Antibody Fv variants against the Frizzled-5 FZ domain

Target, the FZ domain of human Frizzled-5: SKAPVCQEITVPMCRGIGYNLTHMPNQFNHDTQDEAGLEVHQFWPLVEIQCSPDLRFFLCSMYTPICLPDYHKPLPPCRSVCERAKAGCSPLMRQYGFAWPERMSCDRLPVLGRDAEVLCMDY

Starting Fv, numbered sequentially along each chain: VH: EVQLVQSGAEVKKPGASVKVSCKASGYTFTIHYMHWVRQAPGQGLEWIGGIFPGIGYTFYRRKFQGRVTMTADTSTSTVYMELSSLRSEDTAVYYCARQDFIGYYFLYWGQGTLVTVSS VL: DVQVTQSPSSLSASVGDRVTITCRSSESSLPFSGDNDLSWYLHKPGKAPQLLIYEASKRASGVPDRFSGSGSGTDFTLTISSLQPEDFATYYCQQARGFLSTFGQGTKVEIK

Folding the sequences together gives this model.
Amino acid sequence: SKAPVCQEITVPMCRGIGYNLTHMPNQFNHDTQDEAGLEVHQFWPLVEIQCSPDLRFFLCSMYTPICLPDYHKPLPPCRSVCERAKAGCSPLMRQYGFAWPERMSCDRLPVLGRDAEVLCMDY
Amino acid sequence: EVQLVQSGAEVKKPGASVKVSCKASGYTFTIHYMHWVRQAPGQGLEWIGGIFPGIGYTFYRRKFQGRVTMTADTSTSTVYMELSSLRSEDTAVYYCARQDFIGYYFLYWGQGTLVTVSS
Amino acid sequence: DVQVTQSPSSLSASVGDRVTITCRSSESSLPFSGDNDLSWYLHKPGKAPQLLIYEASKRASGVPDRFSGSGSGTDFTLTISSLQPEDFATYYCQQARGFLSTFGQGTKVEIK
């Protein structure tokens, strides 16, 4: 199959996160960055209240996945990034009546170093 | 206590612009979306658009794109809505409304600003 | 753009009557908020709109329990179990698809 066409990130919340290129569709089947932004910007208040230093990177890695011209496999966040974001922000979300979304379940993300052929982002 | 206080009524001629202000207090201004909704005489509520004040990110109903500009001044906790190329159909009461922290509903509303467009 | 239609456009009722207003949207809400990102407002002339119901069925603080909401997806209902004199007003549903909002055209509830 053909490599995805990388495009500059235009979702405002996701600029300046450590990479500048993304591709669509994403895993949530958003065909455009505008569609992805419409959903991910619901989390902007949580990012700005700073319930976790990992939340913005985590969300953006899911909604505007990194696109590398020389690497054509998915490059998701590692489970550890998700777990840190969830640990910091899930309690606050529950106070407002929201559970951590199933589509962002940490269990579906790779563990850093478990499979040598599977890469994921952590820091 | 959350309060949203809007600027006073305006009378404008067609083709002019109007800028309505909404001063917020009682909460952290920069982390809550602020929306604008209007009601023309004899009509229902019409959503215009909004702003995320800390970042200045704006979003508008397609109908208003090109004619509306929303800005925020974080030093005074004030949101502004400017509507240009006014027509008689723009005569309405304009409300600012603060979104809930995460949920997309409006618990807090300004008192409304009447804008009248007449020749 | 999402289209939101209320029914009926107006109705006449007496104090004590049960009133039902329906709201239908052309698209459902986004997954994070579920299919239930639908709110109901009461609006009287000269006053700001007042939130009654959010997330389809949750009553806002201070709203009497005679107001209830139900429904999911694209079809929603507001019920007033026993209409009171202060309930004569125009009612609006509001559907959110992300930060984009759409109000229904309104339902005017008048005294008979």

All structures and changes in binding described here were predicted by a model, and none was measured experimentally.

1. Light-chain G98D, in CDR-L3, made the Fv more likely to bind, by the model, and this variant replaced the start as the template. Like the glycine, the aspartate only grazed target Leu38, so its own contacts did not explain the gain. Elsewhere, heavy-chain Tyr57 gained a hydrogen bond to target His41 and light-chain Pro31 met target Glu39 and Gln42, while heavy-chain Ile102 and Tyr104 lost their hydrogen bonds to that glutamine.

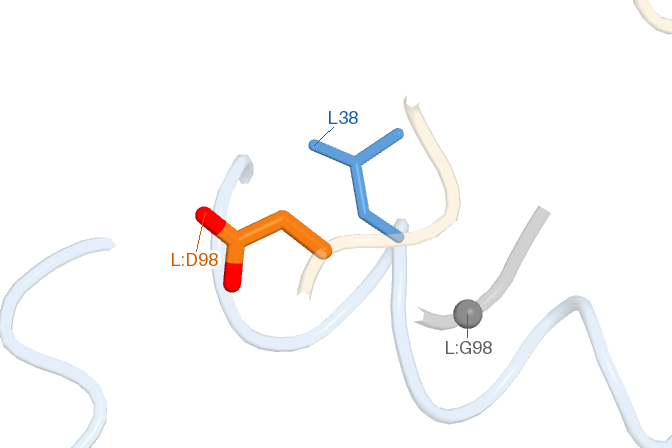
Light-chain G98D beside target Leu38, with the old binder laid onto the new pose, the old residue in gray, the new in orange and the target in blue. Only one of the repeated predictions is pictured each time, with dashes for its possible hydrogen bonds; the text follows the consensus of the predictions, so the two can differ.

2. Heavy-chain I31R and I55L, with light-chain D98G, made predicted binding far less likely, and the template was kept. Heavy-chain Ile31 in CDR-H1 had rested against target Glu48 and Ile49, and Ile55 in CDR-H2 against target Trp44 and Glu48. The model could not place the variant reliably, so there were no new contacts to compare, and no single edit could be blamed.

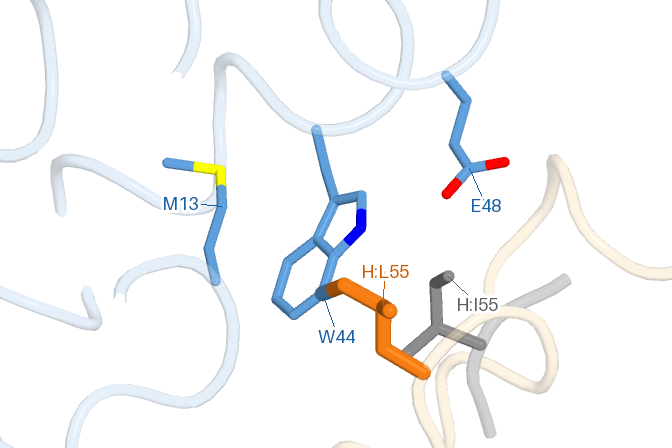
Heavy-chain I55L with target Met13, Trp44 and Glu48.

3. Heavy-chain I31H left the Fv about as likely to bind, by the model, and was not adopted. Histidine lay against target Glu48 and Ile49 just as isoleucine had. This suggested that the CDR-H1 site could accept a polar ring in place of a branched hydrocarbon.

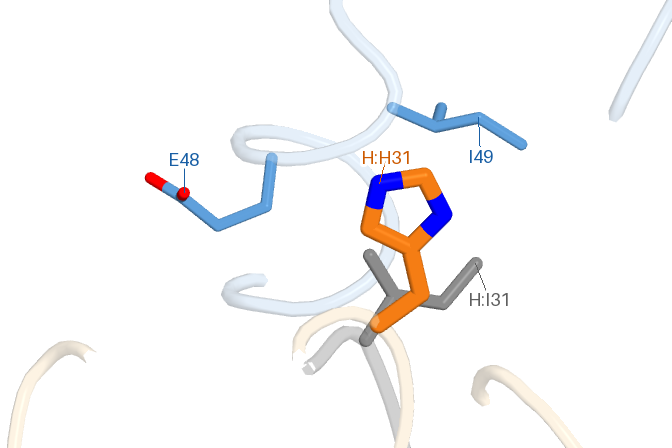
Heavy-chain I31H with target Glu48 and Ile49.

4. Heavy-chain I55E made little difference to the predicted likelihood of binding, and the template stood. Glutamate preserved the contact with target Trp44, but where isoleucine had packed against target Glu48, it brought a second negative charge close. Any repulsion was apparently mild or offset.

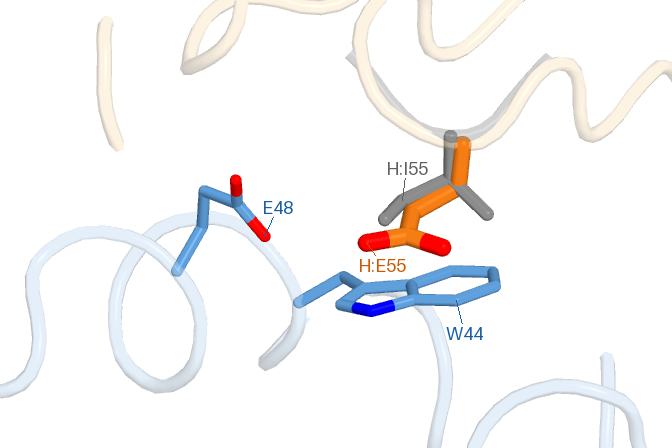
Heavy-chain I55E with target Trp44 and Glu48.

5. With heavy-chain Y33S and Y57V and light-chain F32M, the model rated the Fv less likely to bind, and the edits were dropped. Heavy-chain Tyr33 had hydrogen-bonded to the backbone of target His41 and leaned on Pro45, whereas serine made no lasting contact. Heavy-chain Val57 still touched target Pro12 and His41, but lost Trp44 and the His41 hydrogen bond. Light-chain Met32 kept target Gln42 and Phe43 and added Glu39, but gave up the hydrophobic Leu46, Met93 and Phe98. The pose shifted, and new hydrogen bonds from heavy-chain Thr30 to target Trp44 and Glu48 seemingly could not make up for removing three aromatic rings.

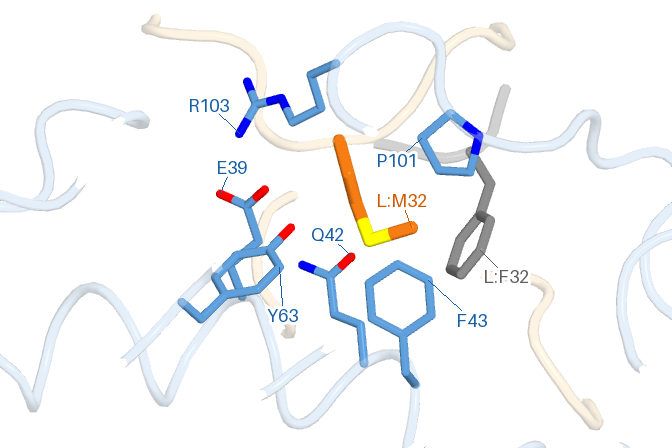
Light-chain F32M among target Glu39, Gln42, Phe43 and their neighbours, with the old binder laid onto the new pose.

6. Heavy-chain F52L and I55L, combined with light-chain F99D, left the Fv far less likely to bind, by the model, and were discarded. In the template, heavy-chain Phe52 and Ile55 together covered target Trp44, Pro45 and Glu48, and light-chain Phe99 touched target Gln42. No dependable pose emerged for the variant. Losing two rings while adding a charge may have been costly. I55L had also been present in trial 2, but neither trial isolated it.

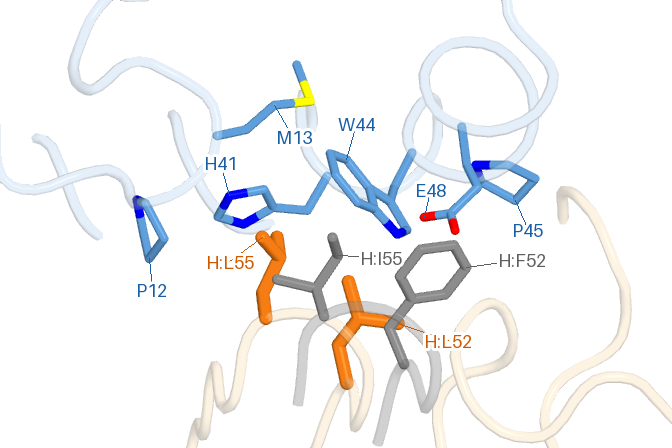
Heavy-chain F52L and I55L near target His41, Trp44, Pro45 and Glu48.

7. Light-chain P31Y, in CDR-L1, left modelled binding about as likely as before and was not retained. Proline had touched target Glu39, Gln42 and Phe43, while tyrosine kept Gln42 and reached Phe98. Next door, light-chain Phe32 gained a backbone hydrogen bond to target Gln42 but lost Leu46. The loop appeared to trade one set of contacts for another of similar worth.

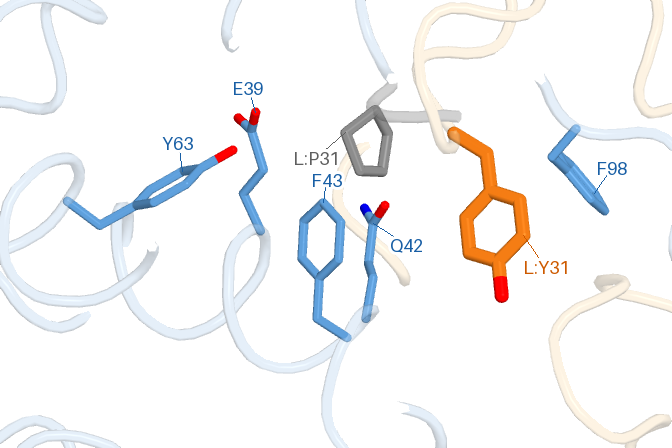
Light-chain P31Y with target Glu39, Gln42, Phe43, Tyr63 and Phe98.

8. Heavy-chain I55Q with light-chain F32I and F99L made the Fv more likely to bind, by the model, and all three entered the template. Heavy-chain Gln55 stayed against target Trp44 and hydrogen-bonded to Glu48, as an amide can and isoleucine cannot. Light-chain Leu99 touched target Leu38 and His41 as well as Gln42, the phenylalanine's only partner. Light-chain Ile32 held target Gln42 and Phe43 but no longer reached Leu46, Met93 or Phe98. The new hydrogen bond and broader CDR-L3 packing plausibly outweighed that loss, though their shares could not be separated.

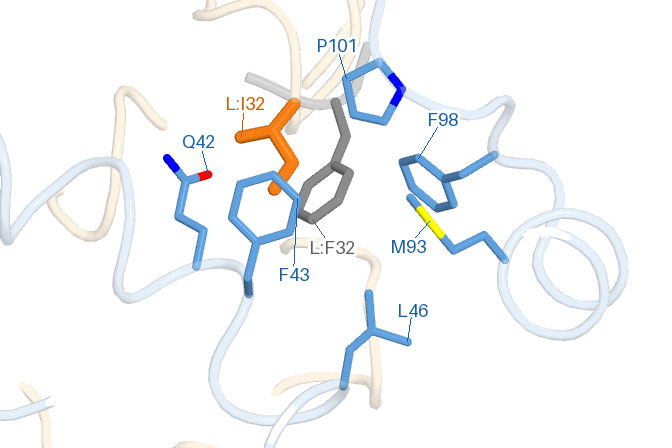
Light-chain F32I with target Gln42, Phe43, Leu46, Met93, Phe98 and Pro101.

9. Light-chain I32F, S33F and L99F together were neutral for the predicted likelihood of binding, so the template was unchanged. Light-chain Ser33 had only brushed target Phe98, whereas Phe33 lay among target Gln42, Phe43, Leu46, Met93, Phe98 and Pro101. Light-chain Phe32 added target Glu39 and Tyr63, and light-chain Phe99 lost target His41. Either the extra packing was worth little, or restoring the two earlier phenylalanines cancelled its benefit.

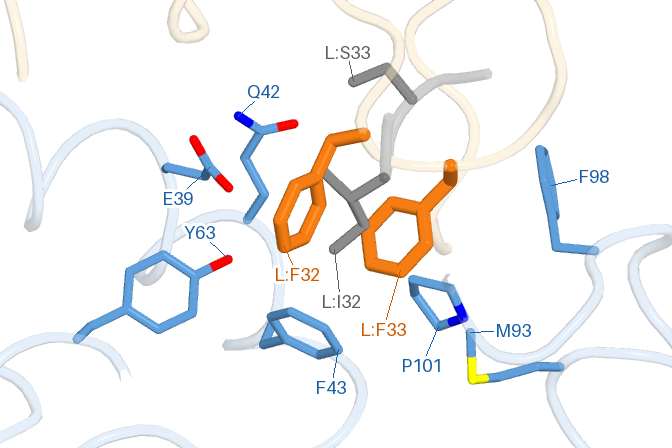
Light-chain I32F and S33F with target Glu39, Gln42, Phe43, Tyr63, Met93, Phe98 and Pro101.

10. After heavy-chain I102L, in CDR-H3, the model found binding about equally likely, and the template stayed. Leucine kept the isoleucine's contacts with target Met93, Tyr96 and Phe98 and added Leu46. This hydrophobic patch seemed to accommodate either isomer.

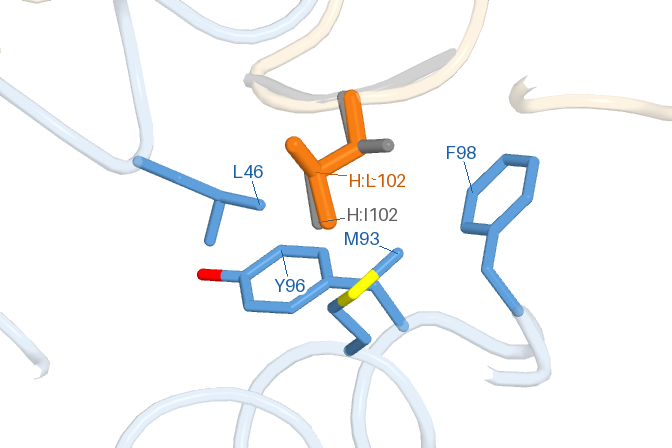
Heavy-chain I102L with target Leu46, Met93, Tyr96 and Phe98.

11. Heavy-chain F101Y with light-chain I32Y and D98M gave an Fv far less likely to bind, by the model, and none was kept. Heavy-chain Phe101 had nestled among target Pro45, Leu46, Ile49, Leu92 and Tyr96. Tyrosine hydrogen-bonded to Tyr96 but lost Pro45 and Leu46. Light-chain Tyr32 had the same partners as isoleucine, and light-chain Met98 kept target Leu38 while exchanging Glu39 for Glu35. The bond between heavy-chain Gln55 and target Glu48 also disappeared. A hydroxyl fitting poorly in a largely nonpolar site was one plausible cause, but the light-chain edits could have contributed.

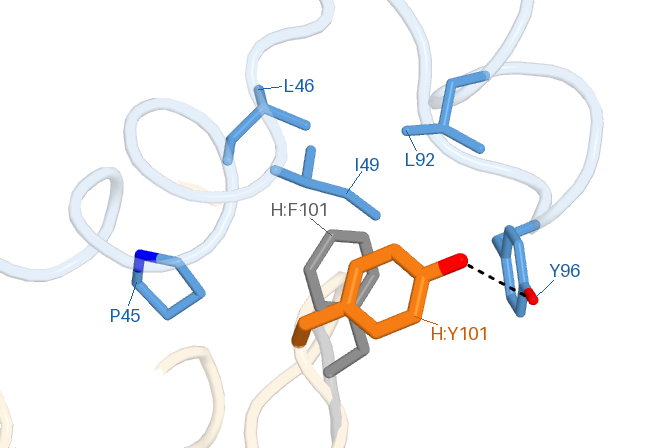
Heavy-chain F101Y with target Pro45, Leu46, Ile49, Leu92 and Tyr96.

12. Heavy-chain Y57A with light-chain I32F and L99F made binding far less likely in the prediction, and the variant was set aside. Heavy-chain Tyr57, in CDR-H2, had spanned target Pro12, His41 and Trp44 and hydrogen-bonded to the histidine, but alanine touched only Trp44. Light-chain Phe32 gained target Phe98, while light-chain Phe99 lost target Leu38 and His41. Both light-chain edits had been tolerated in trial 9, which pointed toward the alanine, although S33F might have masked their cost there.

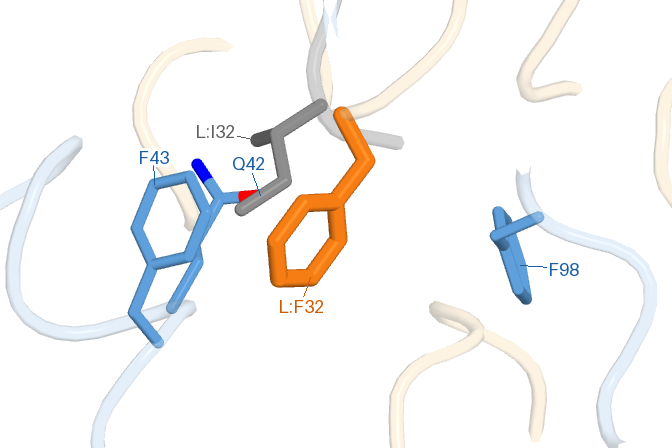
Light-chain I32F with target Gln42, Phe43 and Phe98.

13. Heavy-chain Y57I with light-chain I32L and D98N left the Fv about as likely to bind as the template, by the model, and did not displace it. Heavy-chain Ile57 lost target His41 but still bridged Pro12 and Trp44. Light-chain Leu32 kept only target Phe43, and light-chain Asn98 kept target Leu38 while removing a negative charge near Glu39. Since neither valine nor alanine had reached both Pro12 and Trp44, spanning that pair may have mattered more than the tyrosine's hydrogen bond.

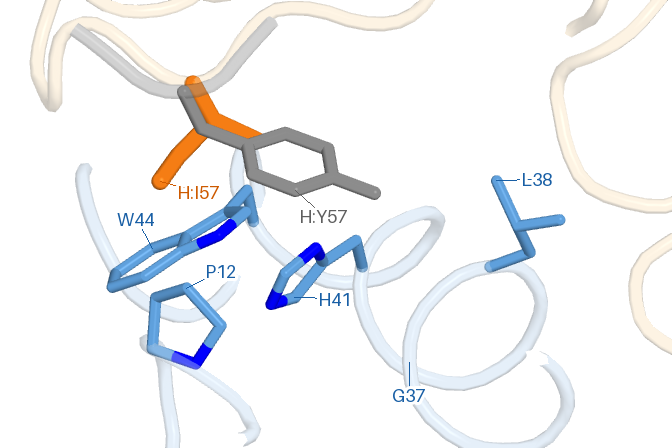
Heavy-chain Y57I with target Pro12, Gly37, Leu38, His41 and Trp44.

14. Heavy-chain F52L with light-chain S33F and D98G hardly changed how likely the model considered binding, and the template remained. Heavy-chain Leu52 held target Trp44 but lost Pro45 and Glu48. Light-chain Gly98 merely skimmed target Leu38 and Gln42, where aspartate had packed against Leu38 and Glu39. Light-chain Phe33 again reached target Gln42, Phe43, Leu46, Met93 and Phe98, possibly balancing those losses. F52L was thus tolerated in this setting, which made it a less likely sole cause of the result in trial 6.

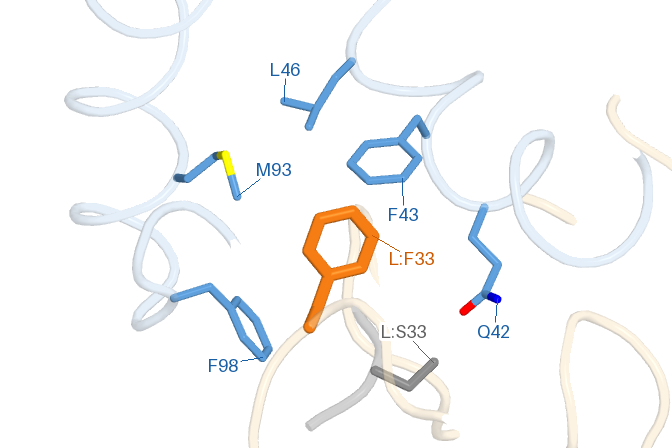
Light-chain S33F with target Gln42, Phe43, Leu46, Met93 and Phe98.

15. With heavy-chain G103I, in CDR-H3, predicted binding was about as likely as before, and the edit was not carried forward. Glycine had scarcely reached target Phe98, while isoleucine settled against both Tyr96 and Phe98. There was evidently room for a side chain, but the added contact brought no clear benefit.

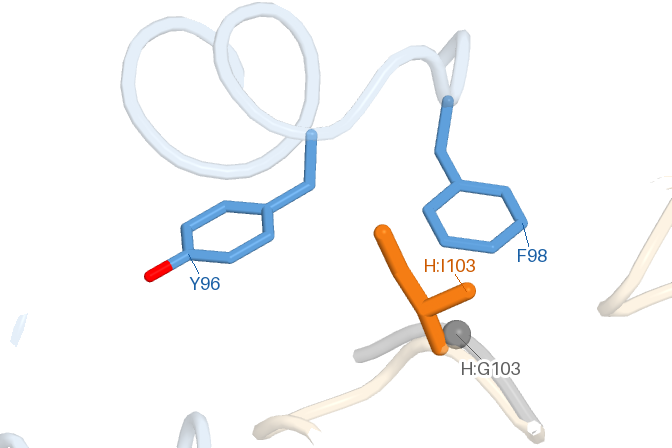
Heavy-chain G103I with target Tyr96 and Phe98.

16. Heavy-chain I102L and Y104Q with light-chain S33F made the Fv slightly more likely to bind, by the model, and were taken into the template. Heavy-chain Tyr104 had lacked a stable target contact, whereas glutamine hydrogen-bonded to target Gln42. Light-chain Phe33 replaced the serine's glancing contact with packing against target Gln42, Phe43, Leu46, Met93 and Phe98. Heavy-chain Leu102 kept target Phe98 and gained Leu46, but lost Met93 and Tyr96. Because I102L alone had been neutral, the small gain probably came from the amide, the ring or the combination.

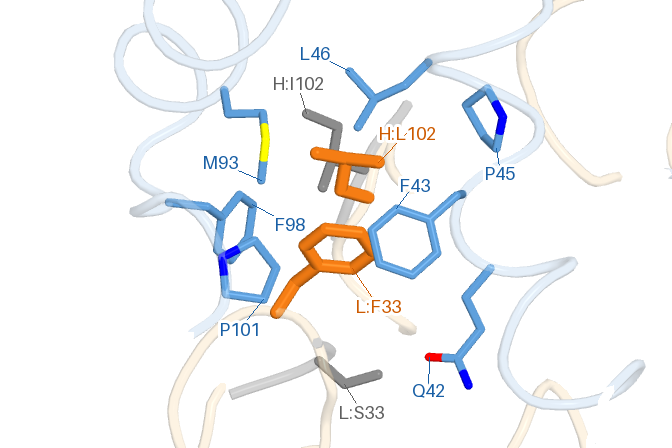
Heavy-chain I102L and light-chain S33F near target Gln42, Phe43, Leu46, Met93 and Phe98.

The trial 16 variant was the best overall, with a confidently modelled interface, and was predicted to be far more likely to bind than the start. It carried heavy-chain I55Q, I102L and Y104Q and light-chain F32I, S33F, G98D and F99L.

Final Fv: VH: EVQLVQSGAEVKKPGASVKVSCKASGYTFTIHYMHWVRQAPGQGLEWIGGIFPGQGYTFYRRKFQGRVTMTADTSTSTVYMELSSLRSEDTAVYYCARQDFLGQYFLYWGQGTLVTVSS VL: DVQVTQSPSSLSASVGDRVTITCRSSESSLPIFGDNDLSWYLHKPGKAPQLLIYEASKRASGVPDRFSGSGSGTDFTLTISSLQPEDFATYYCQQARDLLSTFGQGTKVEIK

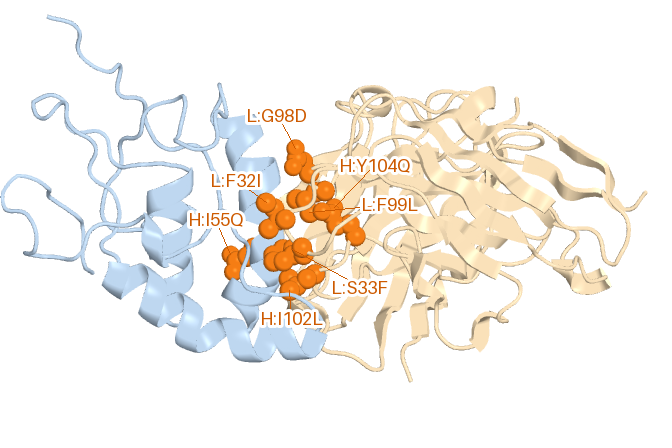
The whole final complex, with the target in pale blue, the binder in pale orange and the side chains that differ from the start as orange spheres.

Overall, the predictions favored nonpolar side chains over the target's hydrophobic surface from Phe43, Leu46 and Ile49 to Leu92, Met93, Tyr96 and Phe98. Phenylalanine at heavy-chain 101, leucine or isoleucine at heavy-chain 102 and phenylalanine at light-chain 33 supplied that cover. Around target His41, Trp44 and Pro45, they favored heavy-chain Tyr33 and Phe52, with a side chain at heavy-chain 57 large enough to span target Pro12 and Trp44. The best design also set neutral amides, heavy-chain Gln55 and Gln104, against target Glu48 and Gln42, and used aliphatic residues at light-chain 32, 99 and 100. Aspartate was favored over glycine at light-chain 98 when tested alone, for no clear structural reason.

The predictions argued against small residues at heavy-chain 33 and 57, tyrosine at heavy-chain 101, leucine at heavy-chain 55, arginine at heavy-chain 31 and aspartate at light-chain 99, although each was seen only alongside other edits. Extra bulk at light-chain 31 or heavy-chain 103 was tolerated but offered no predicted advantage.